Researcher: The target is a HigA2-like helix-turn-helix domain-containing protein from Nocardia.

Target sequence: MWEAITDSPEEAERLRVWADALDAVLARIDELELTPAQAAERLGVSRSRIYEMRAGKQGVYSLERLIGFGARLGLHTHLSMRKTA

Starting antibody Fv, numbered sequentially along each chain: VH: EVQLLESGGGLVQPGGSLRLSCAASGFTEDVIYESWVRQAPGKGLEWVSSIRWLSGSTYYADSVKGRFTISRDNSKNTLYLQMNSLRAEDTAVYYCARYSVNDGSPNPWKLVWGQGTTVTVSS VL: QAVLTQPASLSASPGASASLTCTLRSGISVGNYVIYWYQQKPGSPPQYLLRYFSDSNKQQGSGVPSRFSGSKDASANAGILLISGLQSEDEADYYCMIMLGNDIVFGGGTKLTVL

Predicted structure:
Amino acid sequence: MWEAITDSPEEAERLRVWADALDAVLARIDELELTPAQAAERLGVSRSRIYEMRAGKQGVYSLERLIGFGARLGLHTHLSMRKTA
Amino acid sequence: EVQLLESGGGLVQPGGSLRLSCAASGFTEDVIYESWVRQAPGKGLEWVSSIRWLSGSTYYADSVKGRFTISRDNSKNTLYLQMNSLRAEDTAVYYCARYSVNDGSPNPWKLVWGQGTTVTVSS
Amino acid sequence: QAVLTQPASLSASPGASASLTCTLRSGISVGNYVIYWYQQKPGSPPQYLLRYFSDSNKQQGSGVPSRFSGSKDASANAGILLISGLQSEDEADYYCMIMLGNDIVFGGGTKLTVL
Repeated sequence: MWEAITDSPEEAERLRVWADALDAVLARIDELELTPAQAAERLGVSRSRIYEMRAGKQGVYSLERLIGFGARLGLHTHLSMRKTA
Repeated sequence: EVQLLESGGGLVQPGGSLRLSCAASGFTEDVIYESWVRQAPGKGLEWVSSIRWLSGSTYYADSVKGRFTISRDNSKNTLYLQMNSLRAEDTAVYYCARYSVNDGSPNPWKLVWGQGTTVTVSS
Repeated sequence: QAVLTQPASLSASPGASASLTCTLRSGISVGNYVIYWYQQKPGSPPQYLLRYFSDSNKQQGSGVPSRFSGSKDASANAGILLISGLQSEDEADYYCMIMLGNDIVFGGGTKLTVL
């Protein structure tokens, strides 16, 4: 689902990083067993936004927002870039 | 409420393939993910794979990456595990599990297991 | 090092208590995770017992007797399943579990014998 196909290698890379960040946020919500209501409160968003995140809906929140959500959940973002194989 | 029933297990030779099914009946409000967990004879529980309900994102244990594929057919309310390049170490009872949440419940998180289906890989 | 370590076996007398430990690997703090506990009897699938994050965030499984309870020992970096008033029917294998990122991780299990 999150493996978007695009004509631009730059957009494909951005979407892949965005999807990885979303995965980390969702995994942390699950690790903490936050209900949709509790997650919404912790992240300062509506409950419906939690369902949109779980659906992987693009265009609703930026990578920067996801990094911030991660921080509210106790995640430290570490970025590494590696040469392609 | 929700009942999970695995099928498709059997005897297969090393290098062979098998597809497991997990049929769900009943309702659940908000499914978070479904998983396959296995247990080799006399051994403990080992997570195999998960698929997120809404996004369809898939995750695999290192021991099965590249050989197993989890998938879901929503029209049949059925979870699948396609197992390729089977090895003797894949011999196990395979359980499906469903993880769900209900905001309105005093016990909001629920994990339901099926009864298991046996896979035997031997020559 | 395994992510979750449980002793392989434990014995206790009827009416006594058993304390089953689930120790997390160094670098993974027990305070950050919900610890799930499952009971498994021969020939049956695992049955959910309870989960514990903190005294204010825990859940007893449906129909699970109150003599089963969860806790954590932060100094040992471990989740604890306490079974008080042991009965012969409590003889089983017990597994702990956590969600670690998108992975599910089980402990190796403890075989509890009630003598």

Modeller: Every structure and binding outcome here is computed rather than measured.

Researcher: Should I worry that light-chain M99G might wreck binding?

Modeller: Yes, binding is predicted to worsen. The methionine, in CDR-L3, rests against target Asp30, and with glycine the complex has no reliable pose. Removing the side chain probably costs packing and may loosen the loop. The starting design remains the template, the best design so far, on which the next mutation is made.

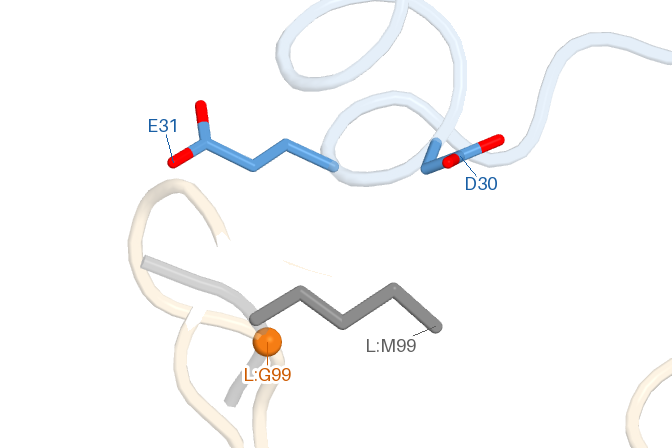
Light-chain M99G beside target Asp30 and Glu31, with the old side chain gray, the new one orange and target residues blue. In every panel, a dashed line is a polar contact in that particular model; the discussion ignores those that don't recur across predictions.

Researcher: Is heavy-chain D103E bad news for binding?

Modeller: No, good news: predicted binding rises. In CDR-H3, the aspartate hydrogen-bonds to target Thr35 and the Ala37 backbone, touches Pro36 and forms a salt bridge with Arg47. Glutamate keeps all of this and adds packing against Thr35, although heavy-chain Arg52 loses contact with target Leu26. The extra methylene seems to fit the same charge more snugly. This variant becomes the template.

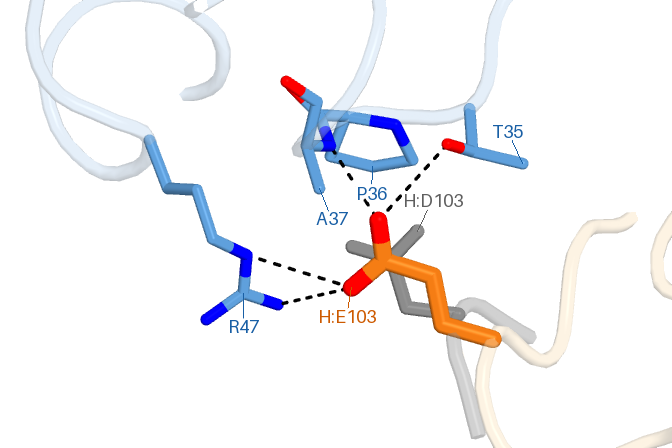
Heavy-chain D103E with target Thr35, Pro36, Ala37 and Arg47.

Researcher: Does heavy-chain S55Y reduce the antibody's hold on the target?

Modeller: Yes, the modelled hold is greatly reduced. This CDR-H2 serine sits against target Ala55, and its backbone hydrogen-bonds to that of target Arg54. The tyrosine variant cannot be placed with confidence, but such a close approach plausibly leaves no room for a ring. Serine stays.

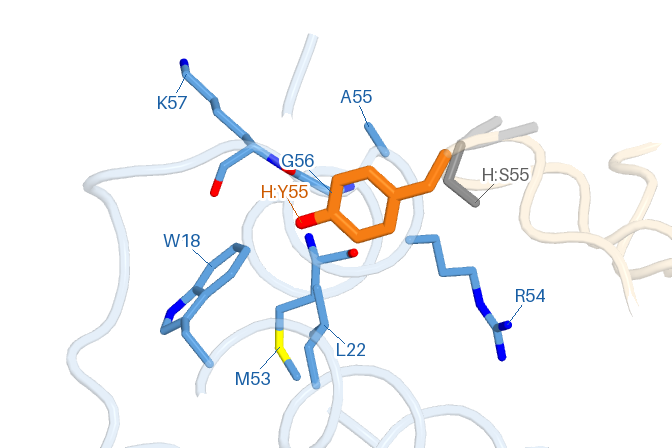
Heavy-chain S55Y laid onto the template's pose, with nearby target residues including Arg54, Ala55 and Gly56.

Researcher: Should I be concerned about heavy-chain L54F?

Modeller: Yes, binding is expected to weaken. Leucine lies against target Arg54 and Ala55, while phenylalanine yields no trustworthy pose. My inference is that a rigid, flat ring fits this helix end less well than a smaller, branched side chain. The template keeps leucine.

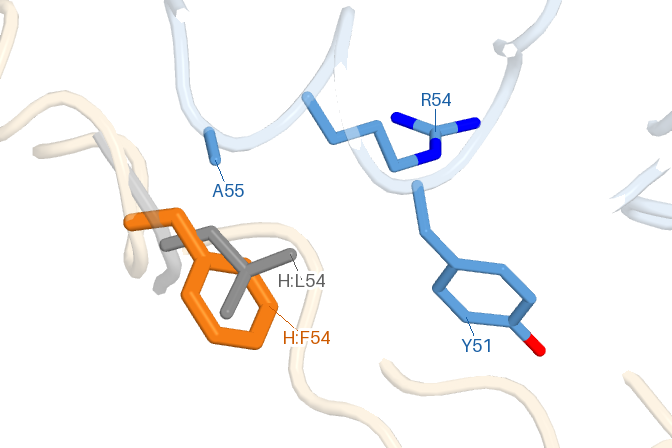
Heavy-chain L54F with target Tyr51, Arg54 and Ala55.

Researcher: Does light-chain F53Y spell trouble?

Modeller: No, the prediction is neutral. Either ring at this CDR-L2 position leans on target Leu32, and the added hydroxyl finds no hydrogen-bonding partner on the target. The mutation is not carried forward.

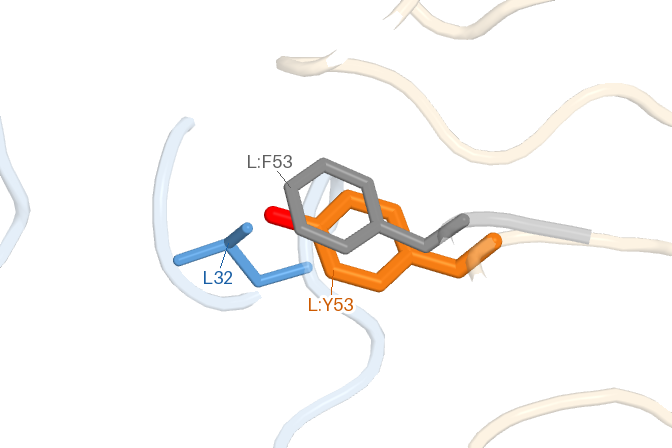
Light-chain F53Y beside target Leu32.

Researcher: Does light-chain Y33K loosen the hold?

Modeller: No, the computed hold is about the same. In CDR-L1, tyrosine's packing against target Glu31 gives way to a salt bridge with it. Heavy-chain Arg52 regains target Leu26, but heavy-chain Trp109 loses target Thr35, and light-chain Gly101 loses its backbone hydrogen bond to target Glu31. The gains and losses may cancel, and tyrosine stays.

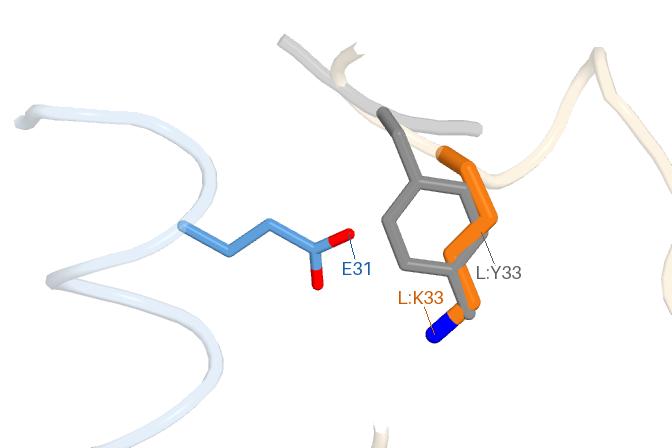
Light-chain Y33K beside target Glu31.

Researcher: Is heavy-chain R52H cause for worry?

Modeller: Yes, binding is predicted to worsen sharply. This CDR-H2 arginine forms a salt bridge with target Asp30, despite lying near the positive target Arg54. The histidine variant has no dependable pose. Being shorter and mostly uncharged, histidine probably cannot maintain the bridge, so arginine is retained.

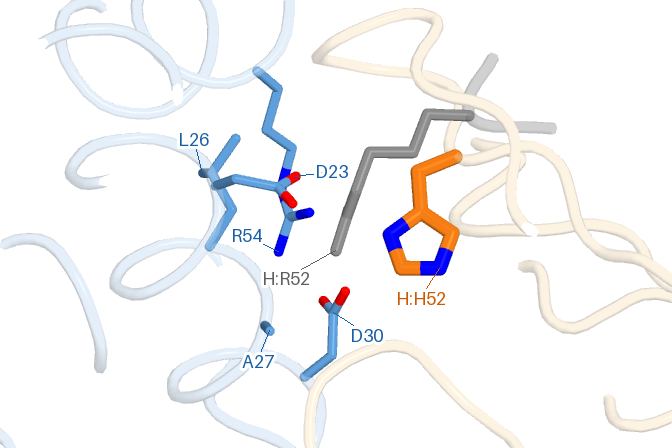
Heavy-chain R52H laid onto the template's pose, with target Asp23, Leu26, Ala27, Asp30 and Arg54.

Researcher: Is heavy-chain W109F bad for binding?

Modeller: No, predicted binding rises a great deal. The CDR-H3 tryptophan covers target Glu33, Leu34 and Thr35 and hydrogen-bonds to the Glu33 backbone. Phenylalanine gives up that bond but covers the same residues, and heavy-chain Arg52 recovers its contact with target Leu26. The smaller ring may settle more easily against this loop, though the contacts hardly explain so large a gain. This is the new template.

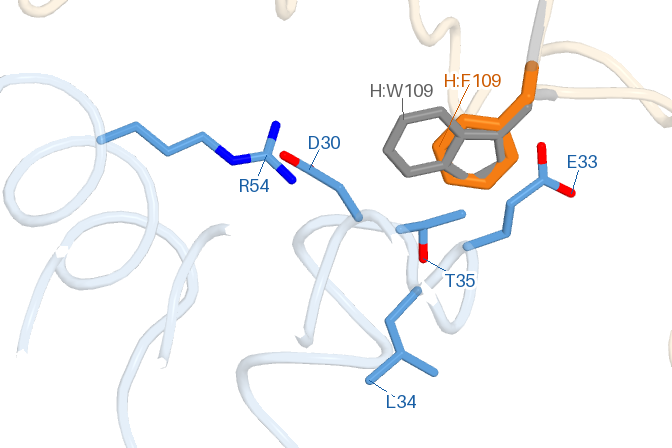
Heavy-chain W109F with target Asp30, Glu33, Leu34, Thr35 and Arg54.

Researcher: At the same position, does heavy-chain F109E weaken the grip?

Modeller: Yes, the predicted grip is far weaker. The ring's packing across target Glu33, Leu34 and Thr35 has no clear replacement, since the variant's pose is uncertain. Glutamate would remove a hydrophobic face and bring negative charge near target Glu33, both likely penalties. Phenylalanine stays.

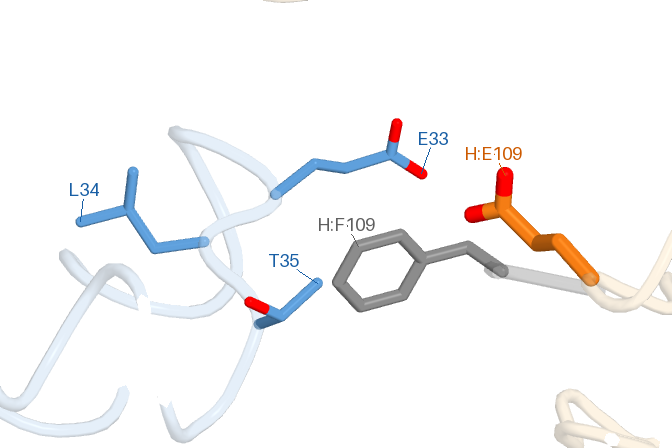
Heavy-chain F109E laid onto the template's pose, with target Glu33, Leu34 and Thr35.

Researcher: Should I worry about light-chain Y33R?

Modeller: No, it seems to leave predicted binding alone. Like lysine, arginine trades tyrosine's packing for a salt bridge with target Glu31. It also comes near target Arg28, where repulsion may offset any benefit. The template is unchanged.

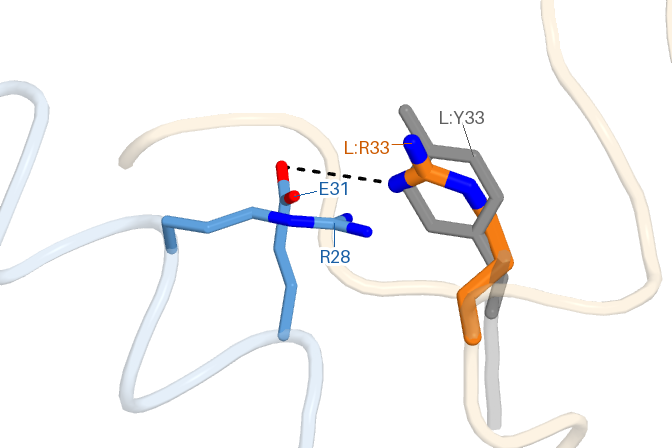
Light-chain Y33R with target Arg28 and Glu31.

Researcher: Is heavy-chain Y59R bad news?

Modeller: Yes, modelled binding suffers. The CDR-H2 tyrosine both presses against target Asp23 and hydrogen-bonds to it, whereas arginine only grazes it. Light-chain Tyr36 also loses its hydrogen bond to target Glu33. An opposite charge apparently cannot replace a well-placed ring and hydroxyl, so tyrosine remains.

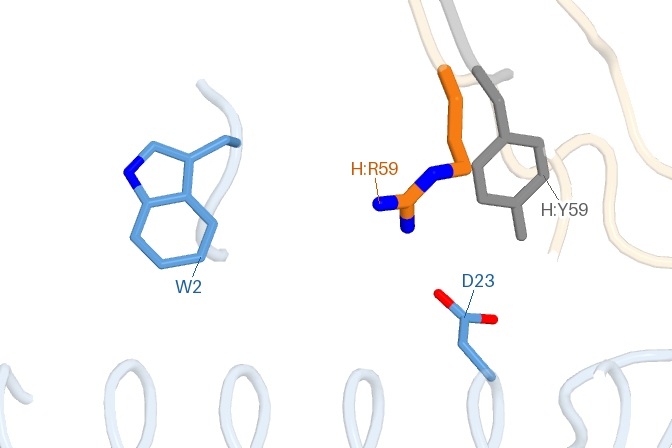
Heavy-chain Y59R with target Trp2 and Asp23.

Researcher: Does heavy-chain S57M reduce the hold?

Modeller: No, the hold is predicted to be essentially unaffected. Neither serine nor methionine makes a lasting contact with the target from this CDR-H2 position, which probably explains the indifference. The template keeps serine.

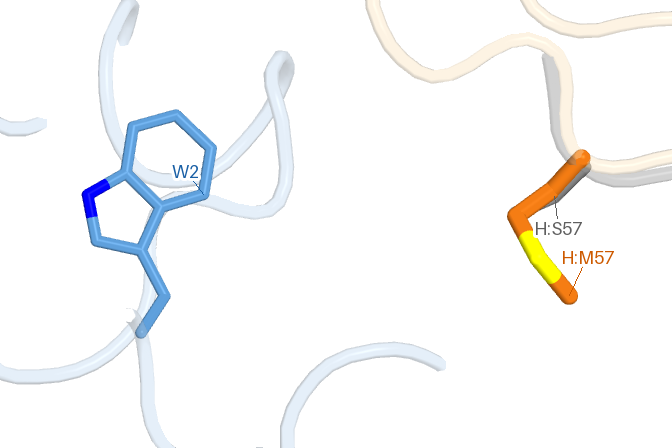
Heavy-chain S57M with target Trp2.

Researcher: Should I fear for binding with heavy-chain Y33K?

Modeller: No, it is predicted to enhance binding. This CDR-H1 tyrosine has no consistent contact with the target, but lysine forms a salt bridge with target Asp30. Heavy-chain Arg52 also gains a hydrogen bond to the backbone of target Leu26. Added positive charge appears to suit this acidic helix face, and the variant becomes the template.

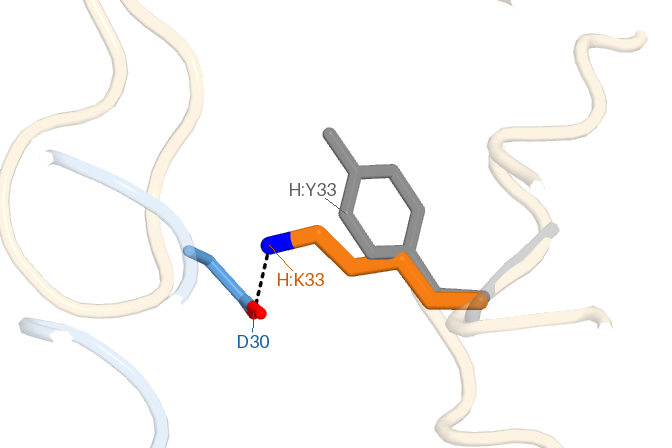
Heavy-chain Y33K beside target Asp30.

Researcher: Does binding suffer with light-chain M99R?

Modeller: No, computed binding improves. Methionine lies against target Asp30 and Glu31 in the template, and arginine does the same. Elsewhere, target Arg54 gains a salt bridge with heavy-chain Asp30 and a hydrogen bond with the backbone of heavy-chain Val31. Unlike glycine, arginine preserves a long side chain, and its charge may suit the acidic surroundings, although it forms no salt bridge itself. The mutation joins the template.

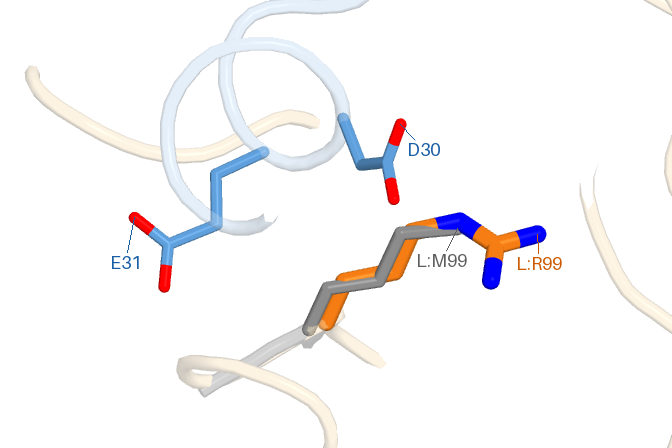
Light-chain M99R with target Asp30 and Glu31.

Researcher: Does the antibody hold on less well with heavy-chain V31D?

Modeller: Yes, the expected hold is reduced. The CDR-H1 valine's backbone bond to target Arg54 disappears, and aspartate makes no stable contact in return. Neighbouring heavy-chain Asp30 also loses its salt bridge to that arginine. Another acid in an already acidic loop may shift the backbone. Valine stays.

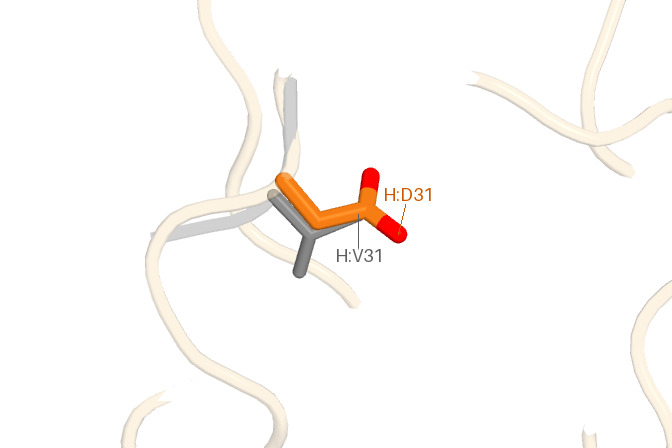
Heavy-chain V31D, with no target residue close enough to be drawn.

Researcher: Need I worry about heavy-chain F109N?

Modeller: Yes, binding is predicted to worsen. Asparagine still touches target Glu33 but loses the ring's contacts with Leu34 and Thr35. Heavy-chain Asp30 and Val31 release target Arg54, and heavy-chain Tyr99 trades its hydrogen bond to target Glu33 for packing against target Asp30. Light-chain Arg99 gains a salt bridge with target Glu33, apparently too little to compensate. A small polar side chain seems to cover this loop poorly, so phenylalanine remains.

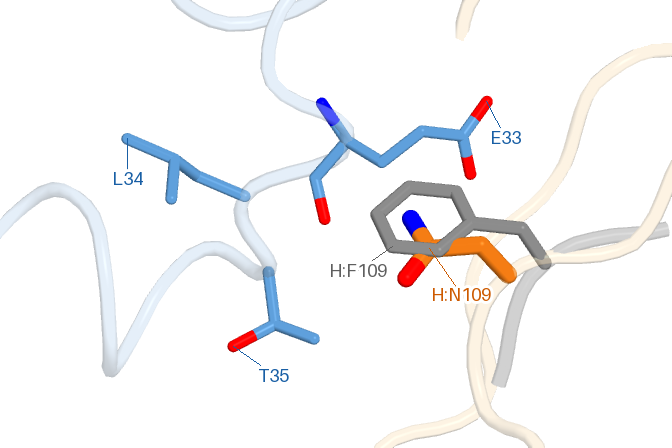
Heavy-chain F109N with target Glu33, Leu34 and Thr35.

Researcher: Which variant is best overall?

Modeller: The one combining heavy-chain Y33K, D103E and W109F with light-chain M99R. It is predicted to bind far better than the starting design, and its interface is modelled with confidence.

Its sequence is: VH: EVQLLESGGGLVQPGGSLRLSCAASGFTEDVIKESWVRQAPGKGLEWVSSIRWLSGSTYYADSVKGRFTISRDNSKNTLYLQMNSLRAEDTAVYYCARYSVNEGSPNPFKLVWGQGTTVTVSS VL: QAVLTQPASLSASPGASASLTCTLRSGISVGNYVIYWYQQKPGSPPQYLLRYFSDSNKQQGSGVPSRFSGSKDASANAGILLISGLQSEDEADYYCMIRLGNDIVFGGGTKLTVL

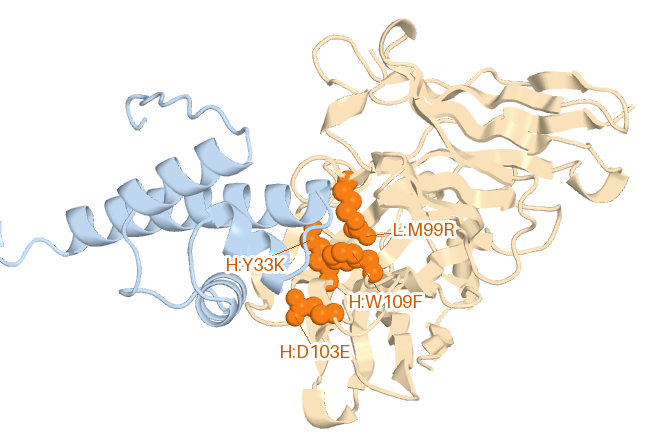
The whole final complex, with the target pale blue, the binder pale orange and the side chains that differ from the start as orange spheres.

Researcher: What does this target want from a binder?

Modeller: The predictions favor long, positive side chains around target Asp30: heavy-chain Lys33 and Arg52 for salt bridges, and light-chain Arg99 for packing. Along target Glu33 to Thr35, they favor a compact hydrophobic ring at heavy-chain position 109, with phenylalanine well ahead of tryptophan. Heavy-chain position 103 does better with the longer acid, glutamate, which lies along target Thr35 to Ala37 and pairs with Arg47.

Around these, heavy-chain Tyr59 hydrogen-bonds to target Asp23, while heavy-chain Asp30, Val31, Leu54 and Ser55 fit the helix end at target Arg54 and Ala55. Heavy-chain Tyr99 and light-chain Tyr36 and Arg51 supply polar partners for target Glu33, though no variant tests them.

The predictions argue against aromatic bulk at heavy-chain positions 54 and 55, acidic or small polar residues at 109, aspartate at 31 and histidine at 52, as well as glycine at light-chain position 99. They also reward positive charge only in particular places: it brings no clear gain at light-chain position 33 and does harm at heavy-chain position 59, even though both face acidic target residues.